# A nanobody against a fish ASC protein

The target is apoptosis-associated speck-like protein containing a CARD (ASC), an inflammasome adaptor, from the Clupeoidei, the herrings and their relatives. The site is a largely helical surface where a small hydrophobic patch lies among polar and mostly acidic side chains.

Target sequence: MAVNSLDLLFRTLDDLESEDLKRFRTYLFDSEGNMEGFEPIPKGKLEDSDATDVASKMKEAYGGEGSVKMTLTILRKMNLNNLADKLERDAAESGKREGETVTHSTHAHV

Starting nanobody: DVQLQASGGGSVQAGGSLRLSCVASQNILDKAILGWYRQVPGSQRERVALISSGTKRYAGSVEGRFTISRDNAKNSIYLQMNNLKPEDSAVYYCRAVLDKGYWGQGTQVTVSS

The predicted pose of the binder on its target:
């Protein structure tokens, strides 16, 4: 793992208001959040989870890089593009500290 | 697996201070989300304070009175609790979150009015 994905996920998810965290959890267990190559996390595992719990469960289910990609996908689907852009920037900065430069687009996706 | 040992609880009068300590069995402080939770009988555990490599977060009820910190050399996190109130009485648990969550044994804090 080249990135401290858990810290990145936690900071991003903990900045969500409770209504948005509820919506985020819904994307993780519902078919709407079912992305190619990523299986939904069962609803029972997500019930009443806070940001730390969700971050941990995503890392366990999707790995470090996969959990960041899934989070970005969900945030974009939720039209929370400012948070998604911030996460992309933070991930690029953390990748540099882990010894490799991560190069990817950081401009907003509409 | 990570083992966590919490200590430093005790009895104190309102307005007093206590310092809780939690020692991790492995060098994990720079990778984990670490924190303190508390529980009164009949209630769910509630978040008190969290620390990660990038941030510190506090419950509103303790902000300004409690300070979380870490010492990587000692594999330890701390909770400095100042201006304690009777409603702060609880069993305090430390937690480390990596790919799963690890809990320490609780330490009792009792604040008498």
């Amino acid at each position: 793992m080249a990135v401290n994905s858990l810290d990145l996920l936690f900071r991003t998810l903990d900045d969500l208001e409770s209504e948005d965290l509820k919506r985020f959890r819904t994307y993780l267990f519902d078919s709407e959040g079912n992305m190619e190559g990523f299986e939904p996390i069962p609803k029972g595992k997500l019930e009443d989870s806070d940001a730390t719990d969700v971050a941990s469960k995503m890392k366990e289910a999707y790995g470090g890089e996969g959990s960041v990609k899934m989070t970005l996908t969900i945030l974009r689907k939720m039209n929370l593009n400012n948070l998604a852009d911030k996460l992309e920037r933070d991930a690029a900065e953390s990748g540099k500290r882990e010894g490799e430069t991560v190069t990817h687009s950081t401009h907003a996706h509409v | 697996d990570v083992q966590l040992q919490a200590s430093g609880g005790g009895s104190v009068q309102a307005g007093g201070s206590l310092r809780l300590s939690c020692v991790a069995s492995q060098n994990i402080l720079d990778k984990a989300i670490l924190g303190w939770y508390r529980q009164v009988p009949g209630s769910q555990r509630e978040r008190v304070a969290l620390i990660s490599s990038g941030t510190k977060r506090y419950a509103g009820s303790v902000e300004g009175r409690f300070t979380i910190s870490r010492d990587n050399a000692k594999n330890s996190i701390y909770l400095q609790m100042n201006n304690l109130k009777p409603e702060d009485s609880a069993v305090y648990y430390c937690r480390a979150v990596l790919d799963k969550g690890y809990w320490g044994q609780g330490t009792q804090v009792t604040v008498s009015s």

Residues are numbered sequentially along each chain, without an antibody numbering scheme. All structures and effects described here come from computer prediction, and none is measured. Each trial mutates the best design so far and is compared with it. Mutated residues always belong to the binder.

## The hydrophobic patch and CDR2

Trial 1 changes Ile33 to Leu in CDR1, where isoleucine rests against target Leu6, Phe10 and Thr52. The mutation is expected to help, and it is kept. Leucine meets the same residues, while binder Arg47 reaches target Phe10 and binder Thr55 gains hydrogen bonds to target Asp7 and Arg11. The differently branched side chain may let its neighbours settle closer.

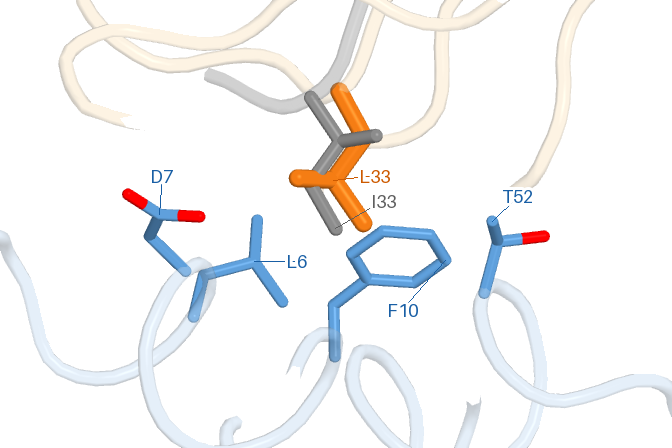
Ile33 to Leu beside Leu6, Asp7, Phe10 and Thr52, with the old side chain gray, the new one orange and target residues blue. The close-ups each come from a single predicted structure, whose polar contacts are dashed; the discussion ignores those that don't recur across predictions.

Trial 2 combines Leu50 to Ser with Ser52 to Gly in CDR2. The leucine lies against target Phe10, and Ser52 hydrogen-bonds to target Asp7. The pair ranks far worse. No reliable binding arrangement emerges; uncovering the aromatic ring is a plausible cause, but the mutations are not separated here.

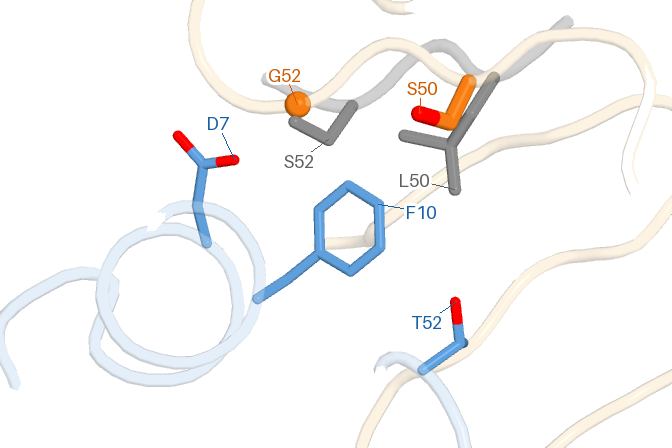
Leu50 to Ser and Ser52 to Gly, with target Asp7, Phe10 and Thr52.

Trial 3 changes Asp30 to Gly in CDR1 and Gly54 to Val in CDR2. The aspartate grazes target Asn4, and the Gly54 backbone hydrogen-bonds to target Asp7. Predicted affinity is lower. Gly30 has no stable partner, and Val54 only brushes target Asp7 and Arg11, losing the backbone bond. Valine may distort the turn, although either mutation could be responsible.

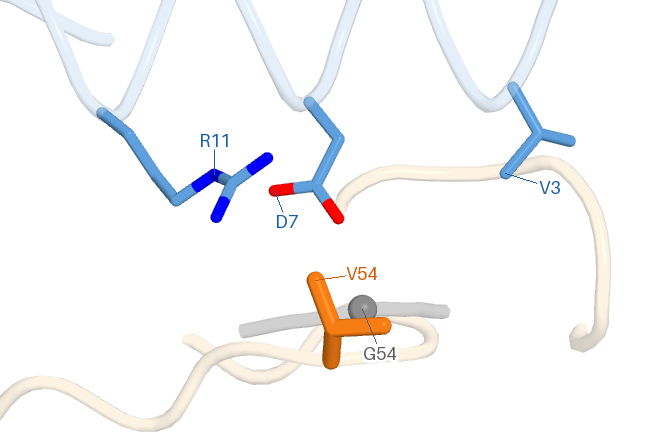
Gly54 to Val, with target Val3, Asp7 and Arg11.

Trial 4 changes Leu50 to Arg, replacing a hydrocarbon contact with target Phe10. The predicted effect is strongly negative, and the nanobody cannot be placed with confidence. Arginine can stack on aromatic rings, but this result and the earlier serine variant suggest that the position needs a nonpolar group of about leucine's size.

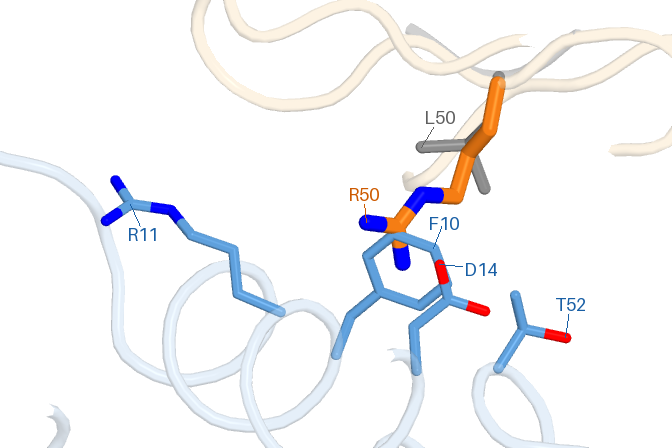
Leu50 to Arg laid onto the earlier design's pose, with target Phe10, Arg11, Asp14 and Thr52.

Trial 5 pairs Leu33 to Asp with Thr55 to Val. Leu33 covers target Leu6, Phe10 and Thr52; Thr55 hydrogen-bonds to target Asp7 and Arg11 and leans against Phe10 and Arg11. The combination is expected to hurt badly, and the modelled complex becomes uncertain. Aspartate would bury a charge in a greasy patch, and valine lacks threonine's hydroxyl. Either could suffice.

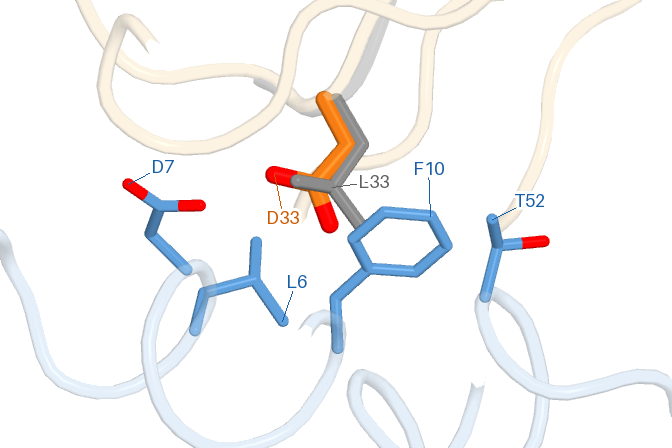
Leu33 to Asp laid onto the earlier design's pose, with target Leu6, Asp7, Phe10 and Thr52.

## The acidic rim

Trial 6 changes Arg57 to Met in CDR2. The arginine lies along target Phe10 and forms salt bridges with Asp14 and Asp15. This variant ranks far worse, with no dependable pose. Methionine is also long and flexible, so the missing positive charge is the likely problem.

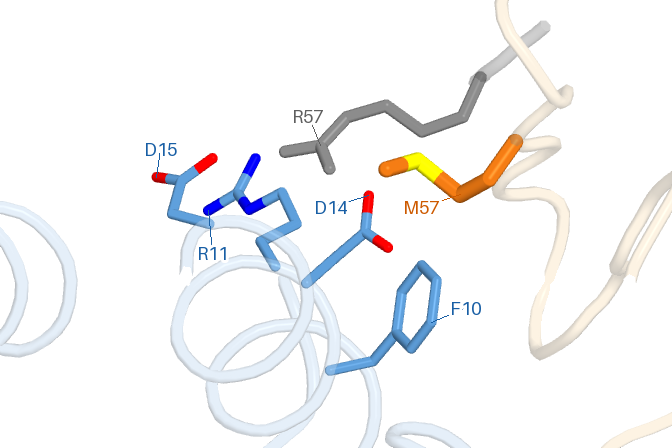
Arg57 to Met, with target Phe10, Arg11, Asp14 and Asp15.

Trial 7 changes Arg95 to Phe in CDR3, where arginine hydrogen-bonds to target Thr52 and pairs with Asp53. Predicted affinity is much lower, and the binder's placement is again unresolved. A phenyl ring can replace neither interaction and is probably a poor neighbour for the target's carboxylates.

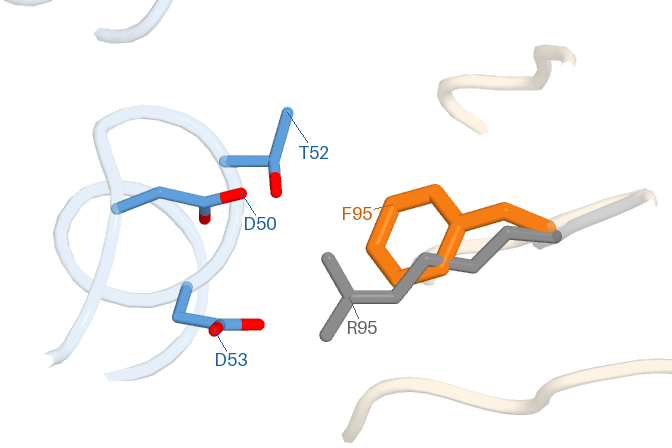
Arg95 to Phe laid onto the earlier design's pose, with target Asp50, Thr52 and Asp53.

## The target's amino-terminal edge

Trial 8 combines Lys31 to Ile in CDR1 with Ser52 to Gly. The lysine lightly touches target Asn4 and Leu6, and the serine hydrogen-bonds to target Asp7. The predicted effect is positive, and both mutations are carried forward. The Ile31 backbone bonds to Asn4. Gly52 only skims Asp7, but binder Ser53 gains a hydrogen bond to Asn4, and the backbones of Ser53 and Thr55 engage Asp7. The loop may sit closer, though neither mutation can be credited alone. Because glycine is tolerated here, Leu50 to Ser becomes the likelier culprit in trial 2.

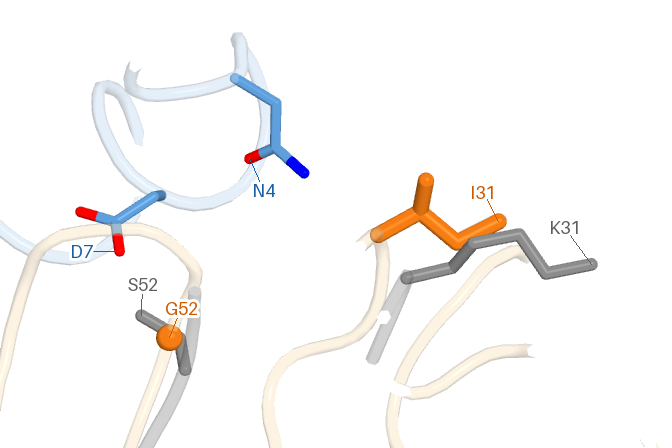
Lys31 to Ile and Ser52 to Gly, with target Asn4 and Asp7.

Trial 9 changes Ser53 to Gln in CDR2. Serine hydrogen-bonds to the backbone and side chain of target Asn4, and its own backbone bonds to target Asp7. The mutation is expected to hurt. Glutamine keeps only the Asp7 bond, while binder Thr55 loses its backbone bond to that residue. The longer side chain probably overshoots a partner that a short hydroxyl can reach.

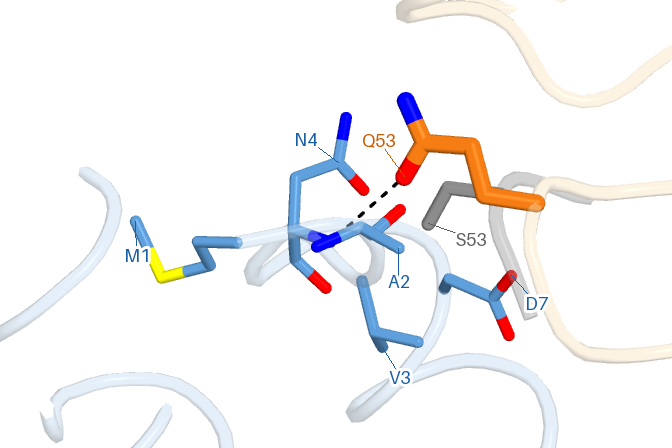
Ser53 to Gln, with target Met1, Ala2, Val3, Asn4 and Asp7.

## Loop contacts on either side of the patch

Trial 10 changes Val97 to Thr in CDR3, where valine makes only glancing contact with target Leu6, Thr52 and Ser56. The variant ranks better and becomes the best design so far. Threonine nestles against target Thr52. It keeps valine's branched shape, and its hydroxyl may suit these partly polar surroundings, although no new hydrogen bond appears.

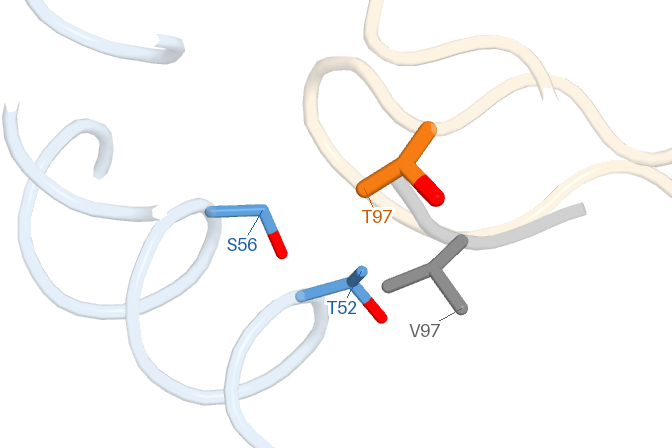
Val97 to Thr, with target Thr52 and Ser56.

Trial 11 changes Thr55 to Ser. Threonine hydrogen-bonds to target Asp7 and Arg11, adds a backbone bond to Asp7, and touches Phe10. The predicted effect is strongly negative. Serine preserves the side-chain bonds but loses the backbone bond and the Phe10 contact, and binder Ser53 gives up a bond to target Asn4. Threonine's methyl group apparently both covers the ring and steadies the loop.

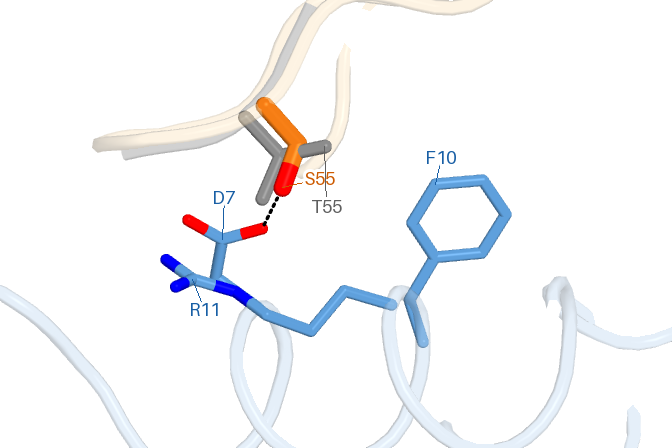
Thr55 to Ser, with target Asp7, Phe10 and Arg11.

Trial 12 changes Gly54 to Ile, at a position whose backbone now hydrogen-bonds to target Asp7 and Arg11. Predicted affinity falls sharply. Isoleucine presses against both residues but loses the Arg11 bond. As with valine earlier, a branched side chain may disturb a turn suited to glycine, at a cost the added contact does not repay.

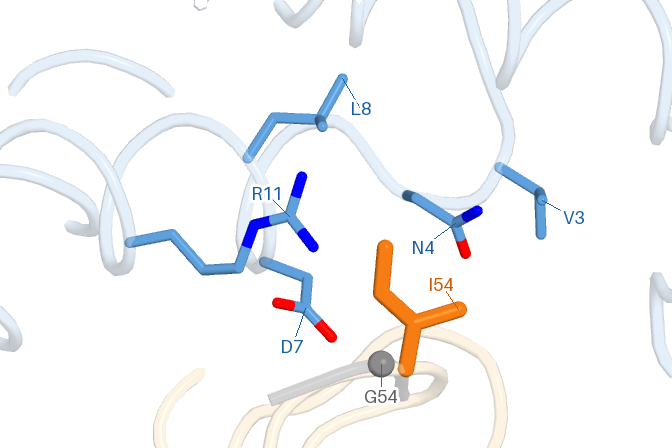
Gly54 to Ile, with target Val3, Asn4, Asp7, Leu8 and Arg11.

Trial 13 changes Ile31 to Leu. In the current model, isoleucine only brushes target Asn4 and Leu6. Predicted affinity is essentially unchanged, and isoleucine stays. Leu31 bonds to Asn4 through its backbone, as Ile31 does in some models, which may explain why the branching matters little.

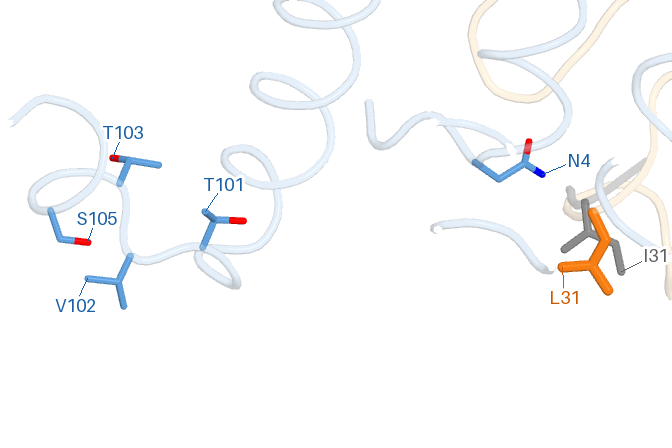
Ile31 to Leu, with target Asn4, Thr101, Val102, Thr103 and Ser105.

## CDR3 and the face around target Thr52

Trial 14 changes Thr97 to Asn, replacing the side chain that sits against target Thr52. The variant ranks far worse. Asparagine hydrogen-bonds to target Ser56 but abandons Thr52. Taken with the valine result, this suggests that a compact, branched fit matters more here than polarity alone.

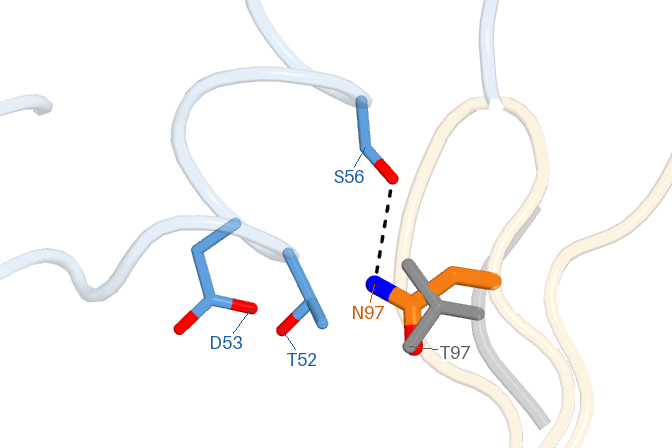
Thr97 to Asn, with target Thr52, Asp53 and Ser56.

Trial 15 changes Gly101 to Ser in CDR3, where glycine has no consistent contact with the target. The mutation is expected to help, and it is retained. Serine hydrogen-bonds to target Asp53. Binder Arg95 adds a salt bridge to target Asp50 and trades its Thr52 hydrogen bond for close packing, while binder Arg57 leaves Phe10. The hydroxyl probably helps organize the polar network on this acidic edge.

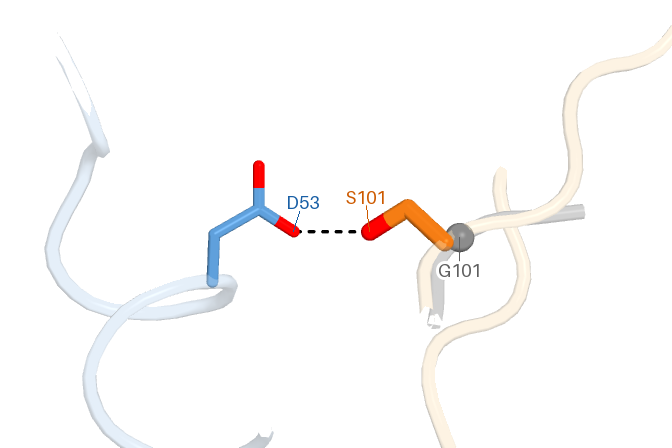
Gly101 to Ser, with target Asp53.

Trial 16 combines Thr55 to Leu with Ser101 to Pro. Thr55 bonds to target Asp7 and Arg11 and contacts Phe10, while Ser101 bonds to target Asp53. Predicted affinity is far lower, and no trustworthy complex results. Both hydroxyls disappear, and proline also constrains the backbone, so the loss cannot be assigned to one mutation.

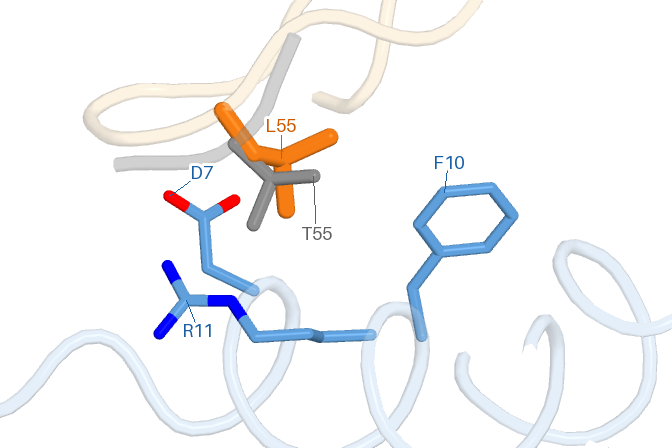
Thr55 to Leu, with target Asp7, Phe10 and Arg11.

## The whole interface

The best design overall comes from trial 15 and carries Lys31 to Ile, Ile33 to Leu, Ser52 to Gly, Val97 to Thr and Gly101 to Ser. It ranks far better than the starting nanobody, and its interface is predicted with confidence.

Final nanobody: DVQLQASGGGSVQAGGSLRLSCVASQNILDIALLGWYRQVPGSQRERVALIGSGTKRYAGSVEGRFTISRDNAKNSIYLQMNNLKPEDSAVYYCRATLDKSYWGQGTQVTVSS

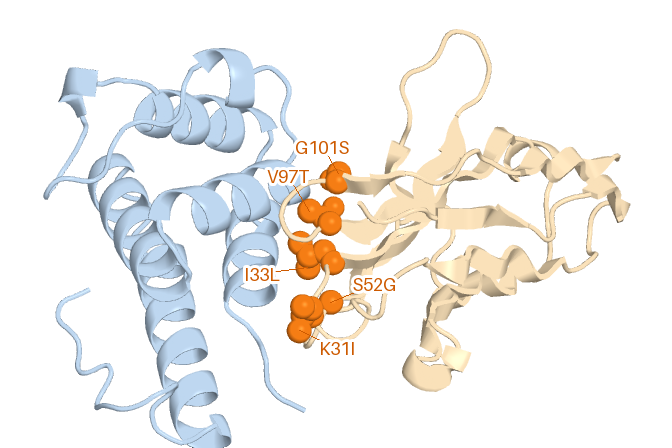
The final complex, with the target pale blue, the binder pale orange and side chains that differ from the start as orange spheres.

The predictions favor a nonpolar centre with closely fitted polar edges. Binder Leu33 and Leu50 cover target Phe10, with Leu33 also reaching Leu6 and Thr52. Positive charge is preferred at binder Arg57, facing target Asp14 and Asp15, and at Arg95, facing Asp50 and Asp53. Framework Arg47 also meets target Phe10 and Asp14, but is untested.

In CDR2, the preferred residues are a short serine at 53, glycine at 54 and threonine at 55, which together hydrogen-bond to target Asn4, Asp7 and Arg11. In CDR3, they are a compact threonine at 97, against target Thr52, and serine at 101, for target Asp53. Binder position 31 accepts isoleucine or leucine.

The models argue against polar or charged replacements for the central leucines, neutral replacements for Arg57 or Arg95, added bulk at binder positions 53 and 54, and giving up close packing for a new hydrogen bond.